Designing a minibinder against a DUF559 domain-containing protein

A tryptophan, next to a phenylalanine on a strand flanked by helices, marks this site on the DUF559 domain-containing protein from Alphaproteobacteria. The binder is an 86-residue minibinder. All structures and outcomes here are computed, and none has been confirmed by experiment.

Target sequence: MRGRKEAPIRLARGLRVNQTDEETVLWNRIRNRQIDGHKFARQIPIGRYSCDFVCREKKLVIEVDGGQHADSVADVVRDRYMADEGYRVLRFWNNDVLGNIEGVLLTIQSELAG

Starting binder, the first lead: QRLRVIAERSSPDGSIRARILRAGDIVWALVRQGNTTISPSATLEGDTIRFVAPNRSQARALRRIWRRDYEVERADRRITLRPRRR

Predicted complex (target, then binder):
Amino acid sequence: MRGRKEAPIRLARGLRVNQTDEETVLWNRIRNRQIDGHKFARQIPIGRYSCDFVCREKKLVIEVDGGQHADSVADVVRDRYMADEGYRVLRFWNNDVLGNIEGVLLTIQSELAG
Amino acid sequence: QRLRVIAERSSPDGSIRARILRAGDIVWALVRQGNTTISPSATLEGDTIRFVAPNRSQARALRRIWRRDYEVERADRRITLRPRRR
């Protein structure tokens, strides 16, 4: 099990519950159907992966990333799994969430419309 | 206020779709590969758009894609799009 990138969900949740201001900032702006009436849920497992935010109606996963590049092997495997389950993945960098939340929300809205 | 698509191009095989979106002074450079989209924010100074590509491979592809519509400068992952001269 140590060779896998993902940690057990219980342990990772315990270590990260209060760790990301960026996820909290974004959650407070998308929760309660604030973006065109679409429902998001946070920290939702899809298969063995915990997803930051999920809109099941539109099959959209939103991830806030601390600067990881999109082509890491682990990200490729995760993204392939999400695609096989019918999900699109939209990633934002942490500094964009903190530094341009309005642009992030407009981008999410645009992706939900398409 | 909604983002409007002001430019859109795909690679010849459709594997990369690049869009520039704008609402007032907010500009975004969306890059989709497969079912994954990465959305670095961009800056707009006059008609010049600047952003950082998700990785070097995509930066090279974006230069090839966008040079059809813009004068494109690339330094590593940093992309600058300027209007083409007449």
């Amino acid at each position: 099990m140590r060779g896998r990138k993902e940690a057990p969900i219980r342990l990772a949740r315990g270590l990260r519950v209060n760790q990301t201001d960026e996820e909290t900032v974004l959650w407070n702006r998308i929760r309660n159907r604030q973006i065109d009436g679409h429902k998001f849920a946070r920290q939702i497992p899809i298969g063995r992966y915990s997803c930051d935010f999920v809109c099941r109606e539109k099959k959209l996963v939103i991830e806030v990333d601390g600067g990881q590049h999109a082509d890491s092997v682990a990200d490729v495997v995760r993204d392939r799994y999400m695609a096989d389950e019918g999900y699109r993945v939209l990633r934002f960098w942490n500094n964009d969430v903190l530094g341009n939340i309005e642009g992030v929300l407009l981008t999410i809205q645009s992706e939900l419309a398409g | 206020q909604r983002l409007r698509v002001i430019a859109e191009r795909s690679s010849p095989d459709g594997s990369i779709r690049a869009r520039i979106l704008r609402a007032g002074d907010i500009v975004w450079a969306l890059v989709r590969q497969g079912n994954t989209t990465i959305s670095p924010s961009a800056t707009l100074e006059g008609d010049t758009i600047r952003f950082v590509a998700p990785n070097r491979s995509q930066a090279r592809a974006l230069r090839r894609i966008w040079r059809r519509d813009y004068e494109v400068e690339r330094a590593d992952r940093r992309i600058t799009l300027r209007p083409r001269r007449r």

1. Problem: Binder strand residue L30 rests on target T107, P40 grazes target W93 and D96, and loop residue N55 meets target D71. What follows from L30->M, P40->Q and N55->D? Solution: Computed binding goes up, and this mutant becomes the current lead. M30 reaches target T107 and E111, and Q40 hydrogen-bonds to target W93, while binder D55 and R2 lose contact. The longer side chains at 30 and 40 may help, but no mutation is isolated.

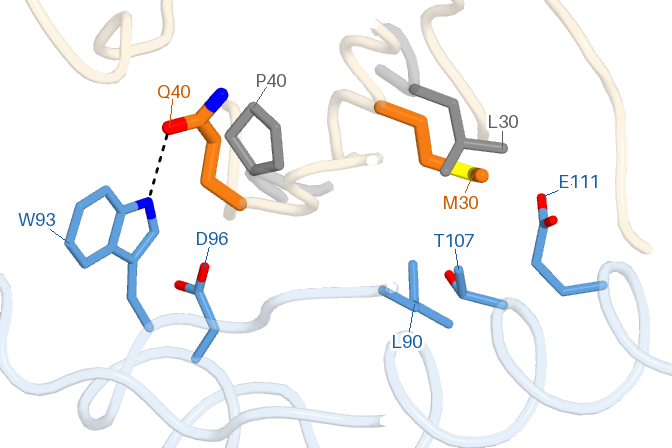
L30->M and P40->Q near target W93, D96, T107 and E111, with old side chains gray, new ones orange and target residues blue. These views use one predicted model apiece and draw its polar contacts as dashes; the discussion ignores those that don't recur across predictions.

2. Problem: Binder loop residue L3 now only brushes target L106 and S110, while Q40 hydrogen-bonds to target W93. What do L3->S and Q40->M do? Solution: Computed binding holds about level, and the current lead stays. S3 and M40 make only glancing contacts, and binder I26 gains target E102 and L106. The hydrogen bond from Q40 seems dispensable, unless that new packing compensates.

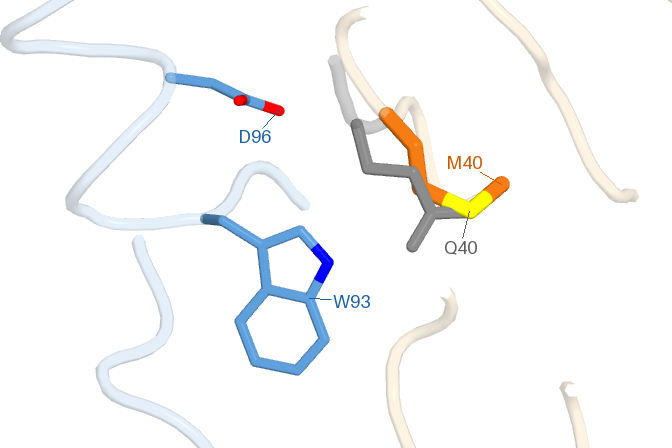
Q40->M beside target W93 and D96.

3. Problem: Binder I38 lies against target W93, and its strand neighbor S39 pairs backbones with target R91 and touches F92. How do I38->M and S39->E fare? Solution: The mutant scores far below the current lead. No reliable complex is predicted, so contacts cannot explain the loss. A long, charged side chain may fit poorly where the strands pair.

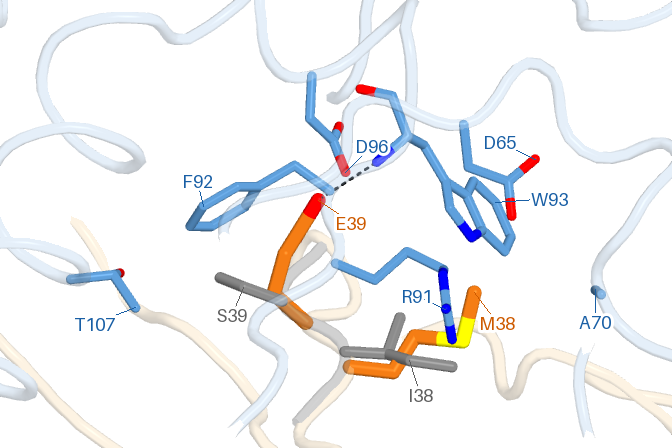
S39->E and I38->M near target R91, F92 and W93.

4. Problem: Neither binder strand residue Q33 nor loop residue D55 keeps steady contact with the target. What comes of Q33->L and D55->N? Solution: Computed binding goes up sharply, and both mutations enter the current lead. The restored N55 meets target D71, binder L3 regains target T107, and binder I26 settles on target E102 and G103. Removing a negative charge near D71 may relieve repulsion. L33 makes no lasting contact, though it could act through the binder's fold.

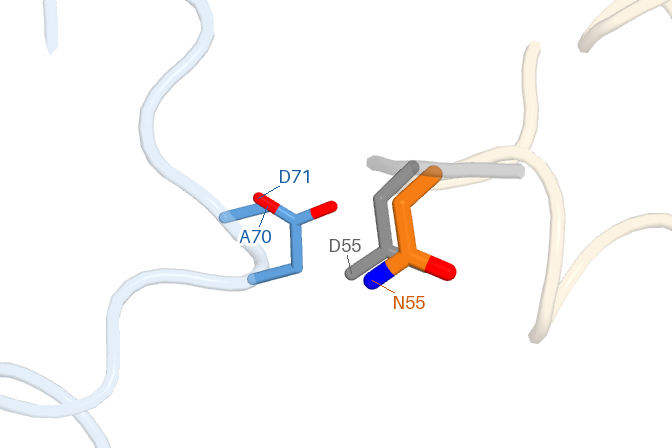
D55->N beside target A70 and D71.

5. Problem: Binder strand residue W28 spans target F92, D96, N100, G103, V104 and T107, hydrogen-bonding to the last. Binder S39 pairs with target R91. What happens with W28->F and S39->P? Solution: Computed binding goes down. F28 keeps only target N100, G103 and V104. P39 touches target L90, F92 and T107 but loses the pairing, as expected for a residue with no backbone NH. Either loss could be responsible.

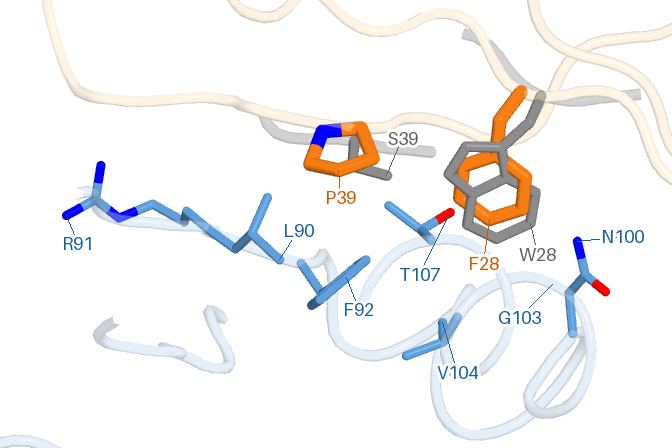
W28->F and S39->P among target R91, F92, G103, V104 and T107.

6. Problem: On the binder's strands, A23 skims target L106, while T36 hydrogen-bonds to target D79 and touches V89. Where do A23->I and T36->Q place the mutant? Solution: It scores below the current lead. I23 adds no contact, and although Q36 bonds to both target D79 and R91, binder L3 and I26 lose packing on the target's helix. The longer glutamine may shift how the binder sits.

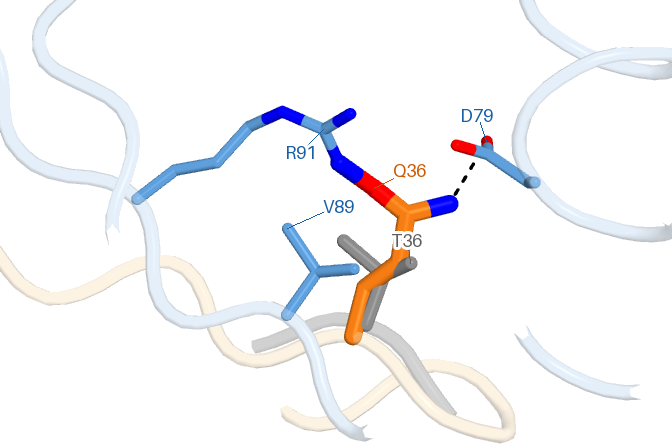
T36->Q beside target D79, V89 and R91.

7. Problem: The binder's terminal Q1 touches target L106, and strand residue I26 covers target E102 and G103. Binder S41 bonds to target D96 through both backbone and side chain. What results from Q1->D, I26->V and S41->P? Solution: Computed binding goes down steeply. D1 only grazes target L106, V26 moves to target N100, and P41 loses contact. Binder R19 also loses its salt bridge to target E111. Proline can donate neither of serine's hydrogen bonds, which probably contributes.

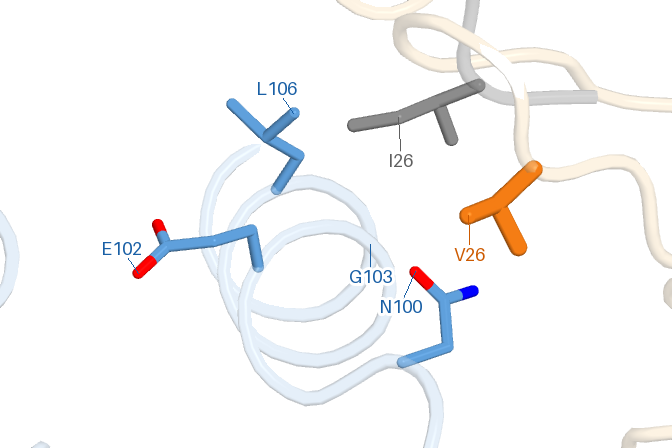
I26->V near target N100, E102, G103 and L106.

8. Problem: Binder S39 pairs with target R91, whereas P83, on the last strand, has no steady target partner. What is the effect of S39->P and P83->I? Solution: This mutant scores far below the current lead. I83 remains out of contact, P39 loses the pairing, and binder W28 loses packing on target F92, N100 and T107. Two new hydrogen bonds elsewhere do not make up for this. Both mutants carrying P39 lose ground, suggesting that the backbone pairing matters.

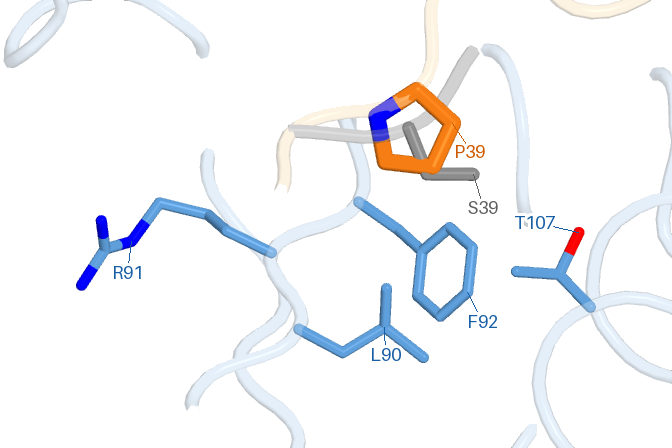
S39->P beside target L90, R91, F92 and T107.

9. Problem: Binder I26 lies on target E102 and G103. Binder loop residue N35 touches target A83, bonds to the Y87 backbone and pairs with V89. How does computed binding respond to I26->D and N35->I? Solution: It goes down. D26 trades its packing for a hydrogen bond to target N100. I35 keeps the pairing and touches target D79, M82 and A83, but cannot make the side-chain bond to Y87. That loss, or an acid placed near target E102, may be the cost.

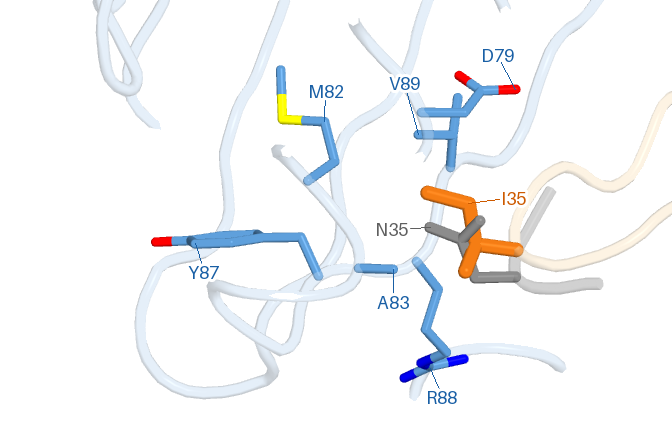
N35->I among target D79, M82, A83, Y87 and V89.

10. Problem: Binder M30 rests on target T107 and E111, while binder N35 and S39 bond to the target's backbone. What do M30->Y, N35->D and S39->D bring? Solution: Computed binding goes down a long way. The binder cannot be placed with confidence, leaving no contacts to interpret. One possibility is that the two new acids are poorly suited to lying near backbone carbonyls.

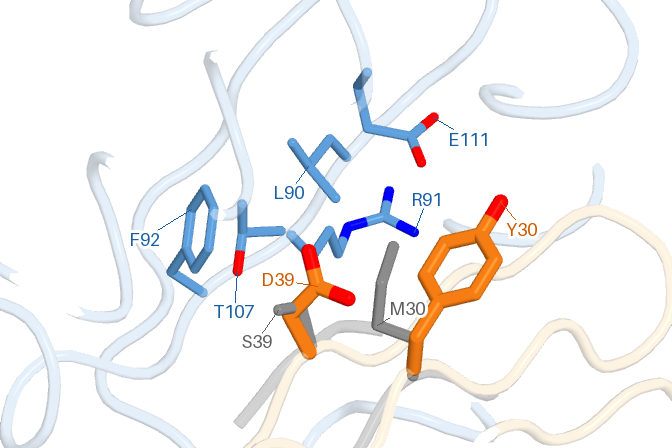
S39->D and M30->Y, overlaid on the current lead's pose, near target R91, F92, T107 and E111.

11. Problem: Binder L3 touches target L106 and T107, N35 bonds to target Y87 and V89, and T36 bonds to target D79. How does a mutant with L3->I, N35->W and T36->H compare? Solution: It scores far below the current lead. Its position on the target is uncertain, so the cause is too. Two adjacent rings may crowd the start of the paired strand.

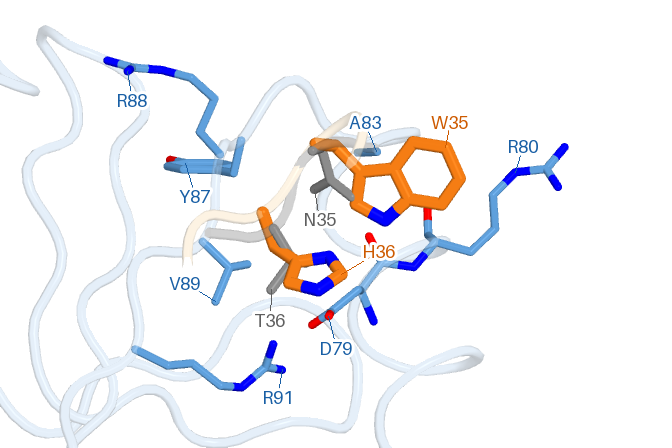
N35->W and T36->H near target D79, A83, Y87 and V89.

12. Problem: Binder T36 hydrogen-bonds to target D79, and loop residue P54 lightly brushes target A70. What follows T36->L and P54->F? Solution: Computed binding goes down markedly. L36 touches target D79, V89 and R91 without the hydrogen bond, and F54 lies against target A70, R91 and W93. Binder W28, meanwhile, loses target F92 and D96. The added bulk may buy local packing at the expense of the central fit.

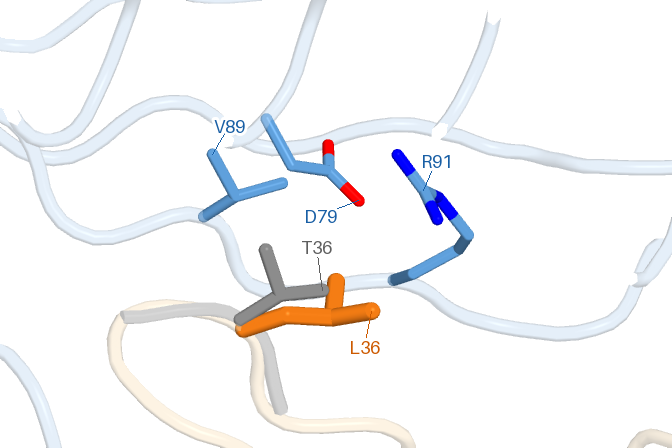
T36->L beside target D79, V89 and R91.

13. Problem: Binder loop residue R2 has no stable contact, N35 bonds to target Y87 and V89, and S39 sits against target F92. What do R2->H, N35->F and S39->Y produce? Solution: The result scores far below the current lead. H2 stays unengaged, and F35 loses the bond to target Y87. Y39 keeps its backbone pairing and reaches target T107 and E111, but binder W28 loses packing on the former and binder R19 its salt bridge to the latter. The tyrosine may be displacing them.

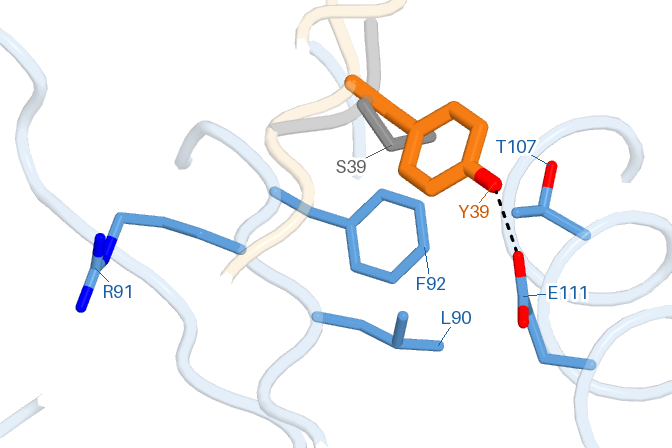
S39->Y among target R91, F92, T107 and E111.

14. Problem: Binder I26 and M30 lie along the target helix bearing E102, G103, T107 and E111, and binder N35 bonds to target Y87. What happens with I26->K, M30->N and N35->L? Solution: Computed binding goes down. K26 bonds to the target G99 backbone and N30 to target T107, while L35 touches target A83 and R88 but gives up Y87. The new polar contacts appear not to repay the lost nonpolar packing, though the three effects cannot be separated.

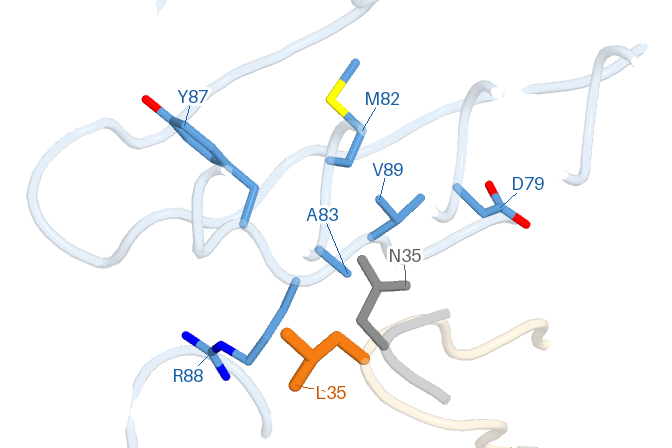
N35->L near target A83, Y87, R88 and V89.

15. Problem: Binder strand residue R19 forms a salt bridge with target E111, S39 touches target F92, and Q40 now only skims target W93 and D96. How do R19->I, S39->F and Q40->Y turn out? Solution: The mutant scores far below the current lead. I19 loses contact, although binder R32 takes over the salt bridge, and Y40 hardly reaches the target. F39 lies on target L90, F92 and T107, while binder W28 loses target N100 and T107. A ring at 39 again seems to compete with W28.

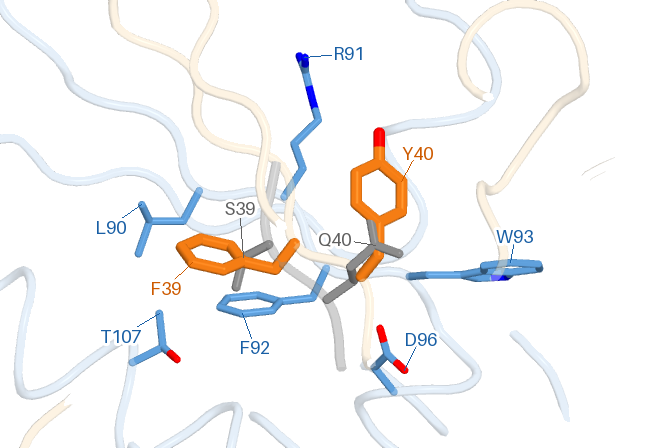
S39->F and Q40->Y near target L90, F92, W93, D96 and T107.

16. Problem: Binder W28 bridges target F92 and the neighboring helix, where binder M30 touches target T107 and E111. What comes of W28->N and M30->Y? Solution: Computed binding goes down. N28 hydrogen-bonds to target N100, T107 and the G103 backbone, and Y30 bonds to target E111, which loses its salt bridge with binder R19. These bonds probably cannot replace the broad surface that tryptophan buries.

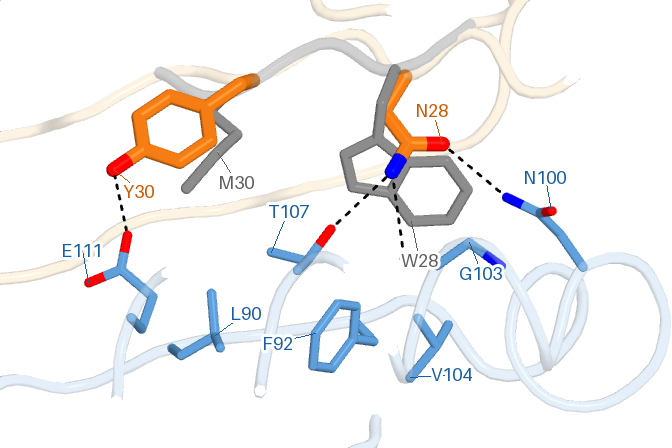
W28->N and M30->Y among target F92, N100, G103, T107 and E111.

The best design overall is mutant 4, whose computed binding is far above that of the start and whose interface is confidently predicted. It carries L30->M, Q33->L and P40->Q, with the original N55 restored.

Final binder: QRLRVIAERSSPDGSIRARILRAGDIVWAMVRLGNTTISQSATLEGDTIRFVAPNRSQARALRRIWRRDYEVERADRRITLRPRRR

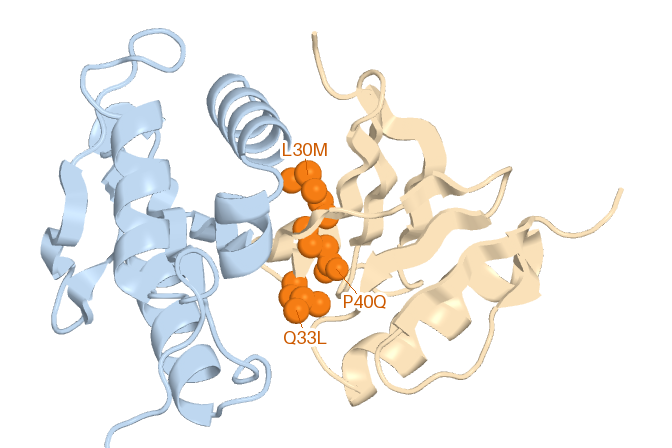
The final complex, with the target pale blue, the binder pale orange and side chains that differ from the start as orange spheres.

The predictions favor a binder whose N35, T37 and S39 pair backbones with target V89 and R91. Compact polar side chains suit this stretch: asparagine at 35 for the target Y87 backbone, threonine at 36 for target D79, serine at 39 beside target F92, and serine at 41 for target D96. Alongside it, they favor tryptophan at 28 between target F92 and the helix, nonpolar L3, I26 and M30 along that helix, arginine at 19 for target E111, and neutral asparagine at 55 by target D71.

The predictions disfavor proline in the pairing strand, rings or acids at 39, larger side chains at 36, nonpolar ones at 35, and trading the packing at 26, 28 and 30 for hydrogen bonds. Because every mutant combines mutations, each of these single-position preferences remains an inference.